The site on this target asks a binder to solve two problems at once. An exposed strand offers its backbone for pairing, and beside it lies a nonpolar surface centered on a tryptophan, with a methionine and the greasy parts of a helix nearby. Around that surface sit charged groups of both signs: lysines and an arginine, but also glutamates. A binder has to cover the nonpolar part while placing its own charges opposite the right partners.

The target is a 6-pyruvoyl tetrahydropterin synthase family protein from Archaea, possibly one domain of it. All structures and outcomes described here are computed, not measured, so whether any of these designs really binds is unknown.

Target sequence: MEGIDPVRTVEIDGWKLGIRFSSSHLLAHHNKCSRLHGHTYVVKLKVKGGLNDQWMVVDFGELKETLREIISEMDHRLLLPGKSTTMKIELGVDYVEVENEGRFYRIPKEDVLILPVEATTAESLSAYILKRLLQRYPALMDMVEVALGLDEGWGQGAWSVWRGGQ

Starting minibinder, 77 residues: GEVRPGDPLVFETIFRGPEDDANIEALISDLLEFVEEYAEQRGKEPFATLDPDPDVPPDEDGNDLYVLRIYLRKTRQ

In the starting model, binder strand 1 pairs with the target strand through backbone hydrogen bonds from Val10 to target Arg163 and from Glu12 to target Val161. Glu12 also forms a salt bridge with Arg163. Phe11 sits against target Ala127, Leu130 and Ser160. From binder helix 1, Asp30 reaches target Lys83 and Lys131, Phe34 covers Lys131, Leu134 and Gln135, and Tyr38 lies on Met141 and Trp162.

The first candidate combines Phe34→Thr in helix 1 with Asp61→Asn in a loop. It is predicted to be strongly damaging, and the working design stays as it is. Phe34 covers target Lys131, Leu134 and Gln135, whereas Asp61 only grazes His30. Neither new residue is placed reliably in the model. Losing a large aromatic side chain from helix 1 is the likelier cause, though the pair is not separated.

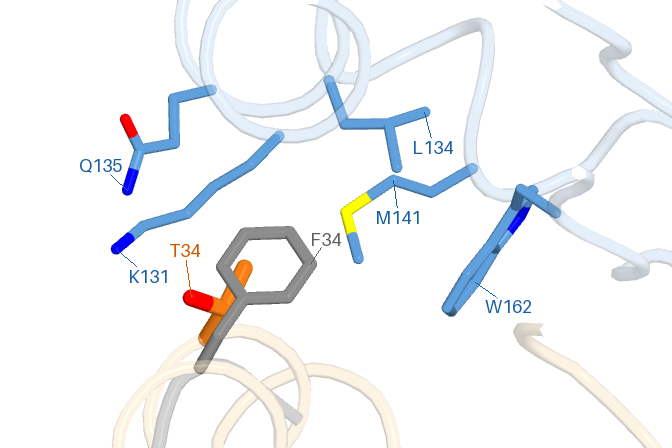
Phe34→Thr, with the old side chain in gray, the new one in orange and target residues, including Lys131, Leu134 and Gln135, in blue. Each close-up shows one of several predicted models, with close polar atoms joined by dashes; the discussion ignores those that don't recur across predictions.

Next comes Arg16→Tyr, at the end of strand 1. The change is predicted to be tolerated, with affinity about level, and it is not carried forward. Both side chains make only slight contact with target Glu123, so this position probably contributes little in either form.

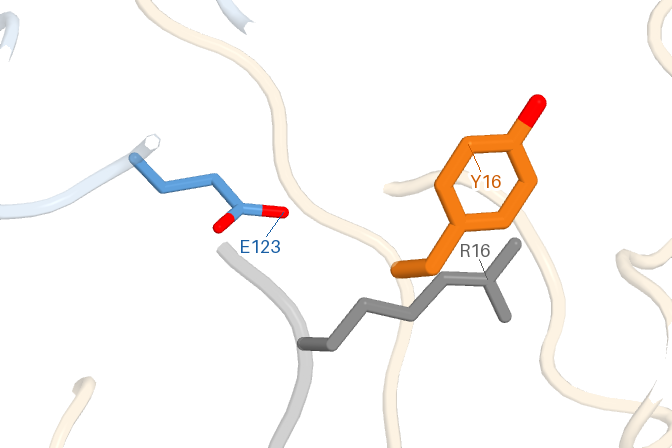
Arg16→Tyr beside target Glu123.

Another candidate brings together Leu9→Ile, Phe15→Ile and Tyr38→Met. Its predicted affinity is lower, so the working design is kept. Ile9 loses most of Leu9's contact with target Arg163, and Ile15 touches Glu118 and Glu123 only lightly where Phe15 packed against Glu123. Met38 keeps Trp162 but loses Met141. New contacts from Phe34 and Val35 to Trp162 do not make up the difference, and the blame cannot be divided among the three.

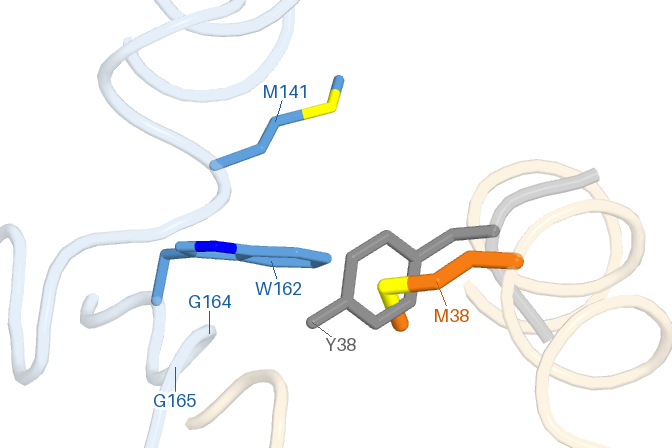
Tyr38→Met near target Met141, Trp162, Gly164 and Gly165.

Ala22→Pro, near the start of helix 1, is tried alone. It outperforms the working design in silico and is carried forward. Ala22 scarcely reaches target Thr85, while Pro22 packs against it. The larger nonpolar side chain plausibly fills space that alanine leaves open, even though Leu9 loses its packing on Arg163 in the same model.

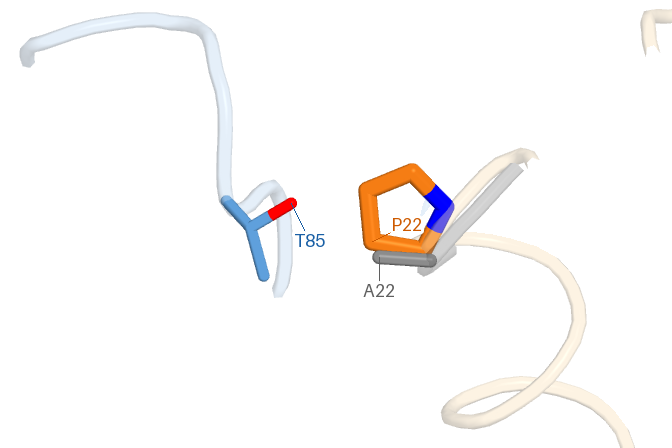
Ala22→Pro at target Thr85.

Two substitutions follow on that background: Ala26→Ile in helix 1 and Lys74→Pro in strand 3. Together they are expected to enhance affinity, and both join the working design. Ile26 packs on target Lys83 and Glu118, where Ala26 made only slight contact with Glu118. Its greater bulk is a reasonable explanation, but position 74 has no steady target contact before or after, and its share remains unknown.

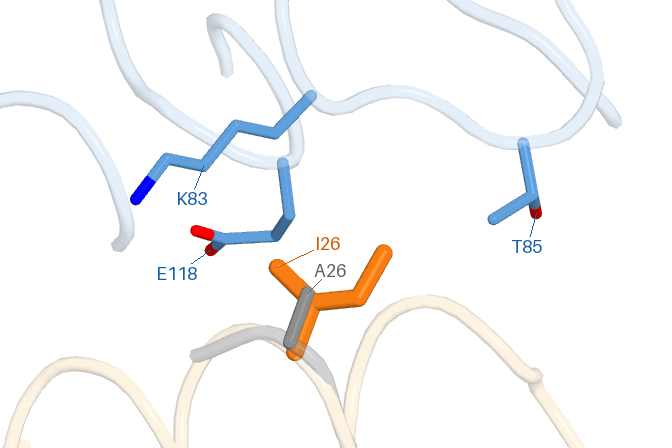
Ala26→Ile with target Lys83, Thr85 and Glu118.

Tyr38→Phe removes a single hydroxyl from helix 1. Predicted affinity is essentially unchanged, and tyrosine is retained. The hydroxyl's hydrogen bond to the backbone of target Gly165 disappears, but the ring still packs on Met141 and Trp162 and now meets Gly164. Keeping the aromatic ring appears to offset the lost bond.

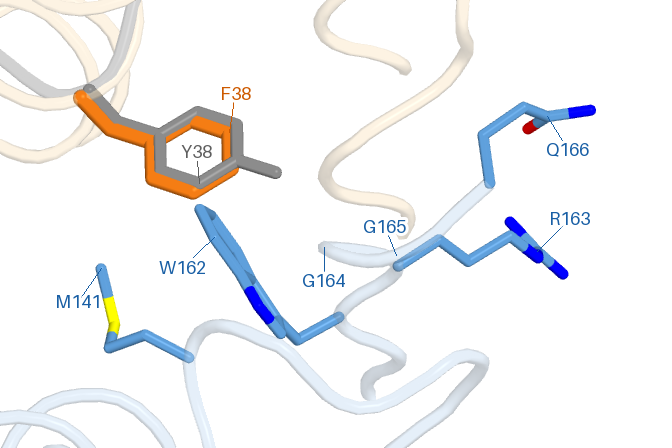
Tyr38→Phe among target Met141, Trp162, Gly164 and Gly165.

A further candidate has Leu9→Pro in the loop before strand 1, plus Tyr66→Phe and Val67→Thr in strand 3. As a group these are predicted to be tolerated, without a gain, and none is adopted. The backbone of Pro9 hydrogen-bonds to target Arg163, which Leu9 only brushed, while Phe11 loses its packing on Ser160. Positions 66 and 67 have no steady target contact in either model. Gains and losses may simply balance.

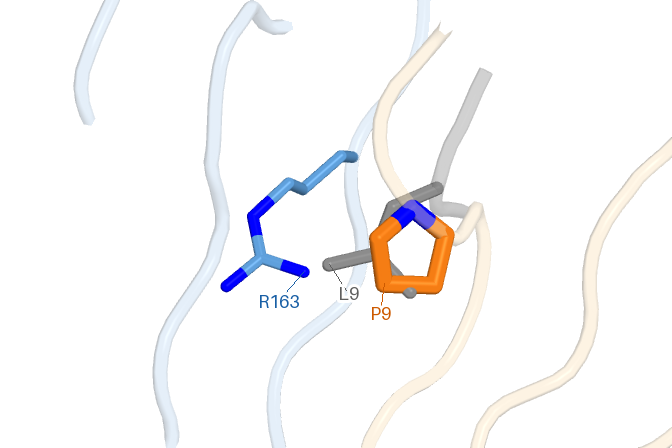
Leu9→Pro next to target Arg163.

Glu12→Lys is then combined with Ile26→Met and Asp61→Ile. This set is expected to reduce affinity severely, and the working design is unchanged. Lys12 keeps the backbone pairing with target Val161 but loses the salt bridge to Arg163, which now faces a like charge. Met26 retains Lys83 but not Glu118, and Ile61 moves from Asn31 to His29. The charge reversal is a plausible major cause, not an isolated one.

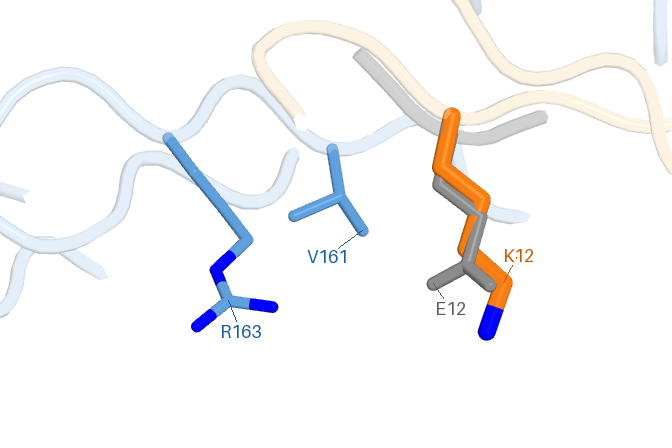
Glu12→Lys facing target Val161 and Arg163.

Phe15→Ile, Arg16→Trp and Asn23→Ala are introduced together. The trio is predicted to be advantageous, and all three enter the working design. The contacts do not readily explain this. Asn23 gives up its hydrogen bonds to target Thr85, leaving Ala23 packed on Glu118; Ile15 gains only light contact with Glu118 and Glu123; and Trp16 touches Glu123 as slightly as Arg16 did.

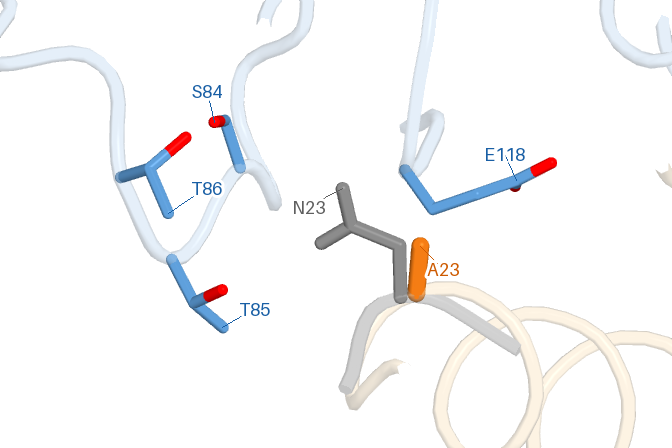
Asn23→Ala near target Thr85 and Glu118.

Ile15→Phe restores the original side chain at one of those positions. It performs about as well in silico as the working design, which keeps isoleucine. Phe15 has slight contact with target Glu123 and no longer reaches Glu118. Both side chains are nonpolar and sit at the margin of the interface, which fits the small effect. Isoleucine at position 15 therefore seems unlikely to account for the preceding gain by itself.

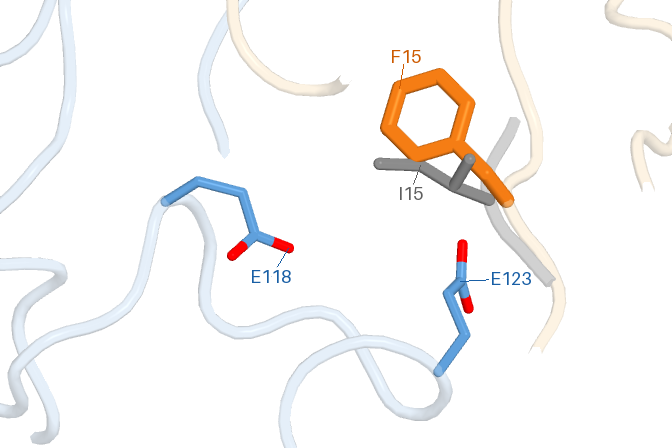
Ile15→Phe with target Glu118 and Glu123.

With Glu12→Asp, the acid is shortened but its charge remains. The substitution is predicted to be tolerated and is not carried forward. Asp12 preserves both the backbone pairing with target Val161 and the salt bridge to Arg163. Retaining the negative charge is the simplest explanation for the level result.

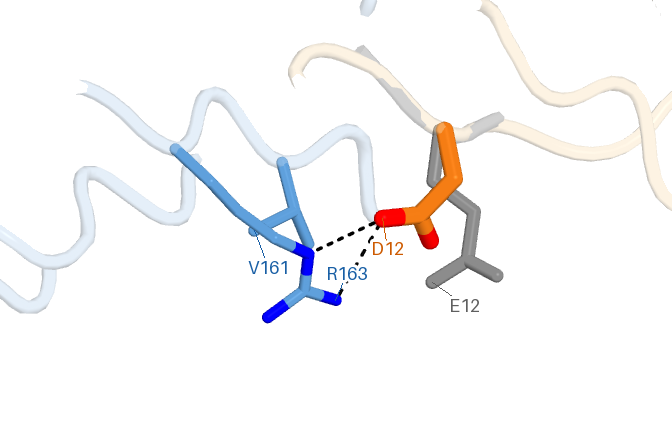
Glu12→Asp with target Val161 and Arg163.

Tyr38→Met now appears by itself. Predicted affinity is lower, and Tyr38 stays. Methionine packs on target Trp162 but loses Met141 and the hydrogen bond to the Gly165 backbone. Since phenylalanine is tolerated without that bond, the missing aromatic ring is the likelier problem.

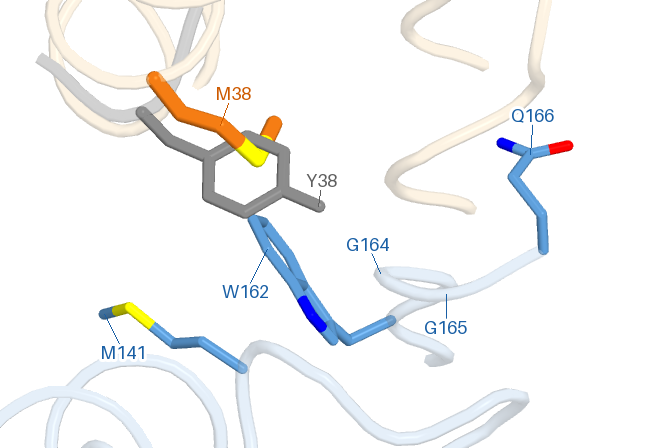
Tyr38→Met around target Met141, Trp162 and Gly165.

The next candidate pairs Leu9→Met with Phe11→Tyr. It greatly underperforms the working design in silico and is set aside. Phe11 packs on target Ala127, Leu130, Lys131, Ser160 and Trp162; Tyr11 holds only Leu130. Met9 packs on Arg163, but the backbone hydrogen bond from position 9 to Gln166 is lost. The added hydroxyl may suit this largely nonpolar contact poorly, although the two substitutions are not separated.

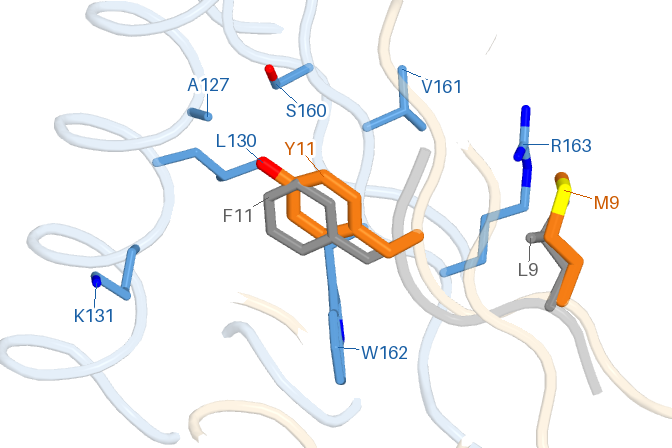
Leu9→Met and Phe11→Tyr near target Leu130, Lys131, Trp162 and Arg163.

Asp30→Ala removes a negative charge from the middle of helix 1. This is expected to reduce affinity, and aspartate remains. Asp30 forms a salt bridge with target Lys83, while Ala30 only lightly touches Lys131. Asp30 also sits uncomfortably close to Glu118, yet losing the attraction to lysine apparently costs more than relieving that repulsion gains.

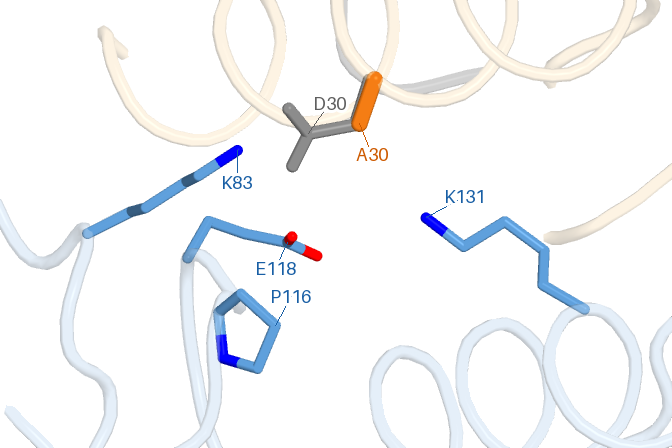
Asp30→Ala between target Lys83, Glu118 and Lys131.

Leu9→Asp, Pro22→Arg and Tyr38→His make up another candidate. The combination is predicted to be highly damaging, and the working design does not change. Asp9 gains a salt bridge with target Arg163, and Arg22 still packs on Thr85. His38, however, loses Met141 and the hydrogen bond to Gly165. The smaller ring at 38 may contribute, but no single substitution can be held responsible.

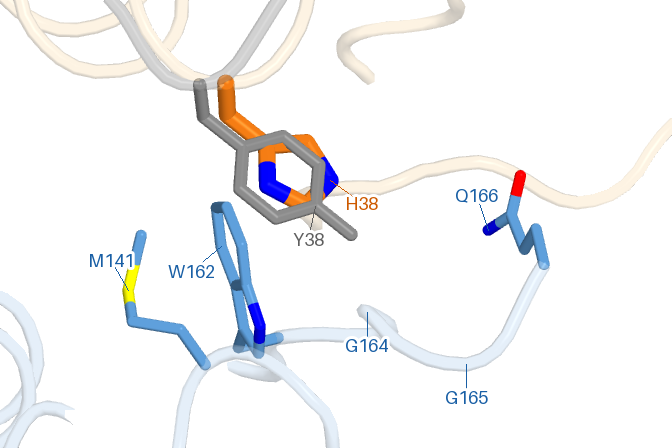
Tyr38→His with target Met141, Trp162 and Gly165.

Tyr38→Asn places a small polar side chain at the same position. Its predicted affinity is lower, and tyrosine is kept. Asn38 packs on target Met141 but gives up Trp162 and the hydrogen bond to Gly165. A small polar group is probably a poor substitute for an aromatic ring against tryptophan.

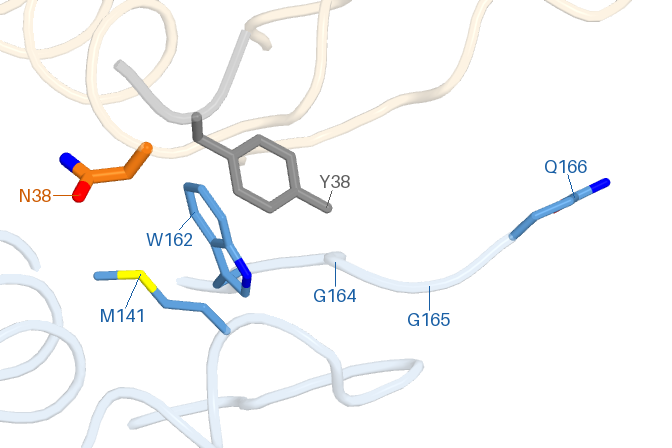
Tyr38→Asn near target Met141, Trp162 and Gly165.

The overall best is therefore the working design carrying Phe15→Ile, Arg16→Trp, Ala22→Pro, Asn23→Ala, Ala26→Ile and Lys74→Pro. Its predicted affinity is far higher than that of the starting design.

Final sequence: GEVRPGDPLVFETIIWGPEDDPAIEILISDLLEFVEEYAEQRGKEPFATLDPDPDVPPDEDGNDLYVLRIYLRPTRQ

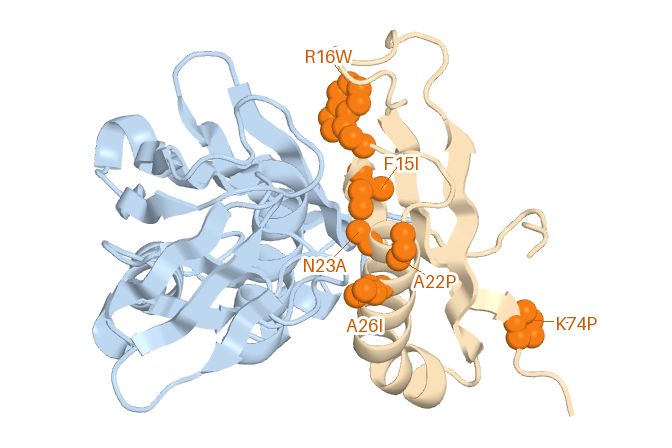
The whole final complex, with the target in pale blue, the binder in pale orange and the side chains that differ from the start as orange spheres.

For this target, the predictions favor a strand that pairs with Val161 and Arg163 and a helix that lays nonpolar and aromatic side chains beside it. Position 38 has the clearest evidence: it wants an aromatic ring on Met141 and Trp162, with tyrosine and phenylalanine about equal, and methionine and asparagine both worse. Phenylalanine is also the safer choice at 34 and 11, although the threonine and tyrosine tried there each came with another substitution.

Charge should match its surroundings. Position 12 favors an acid facing Arg163, and glutamate and aspartate serve about equally; lysine appears only within a damaging group. Position 30 favors aspartate facing Lys83. At the start of helix 1, proline at 22 is supported on its own. Isoleucine at 26 is promising for its packing on Lys83 and Glu118, but it arrives together with the change at 74.

Positions 15 and 16 look more permissive, and the benefit of tryptophan at 16 or alanine at 23 is not isolated. Position 9 accepts proline within a tolerated group, while its other replacements occur only in losing combinations. What to avoid, then, is trading the ring at 38 for a flexible or small polar side chain, removing the acid at 30, and, more tentatively, putting a positive charge opposite Arg163.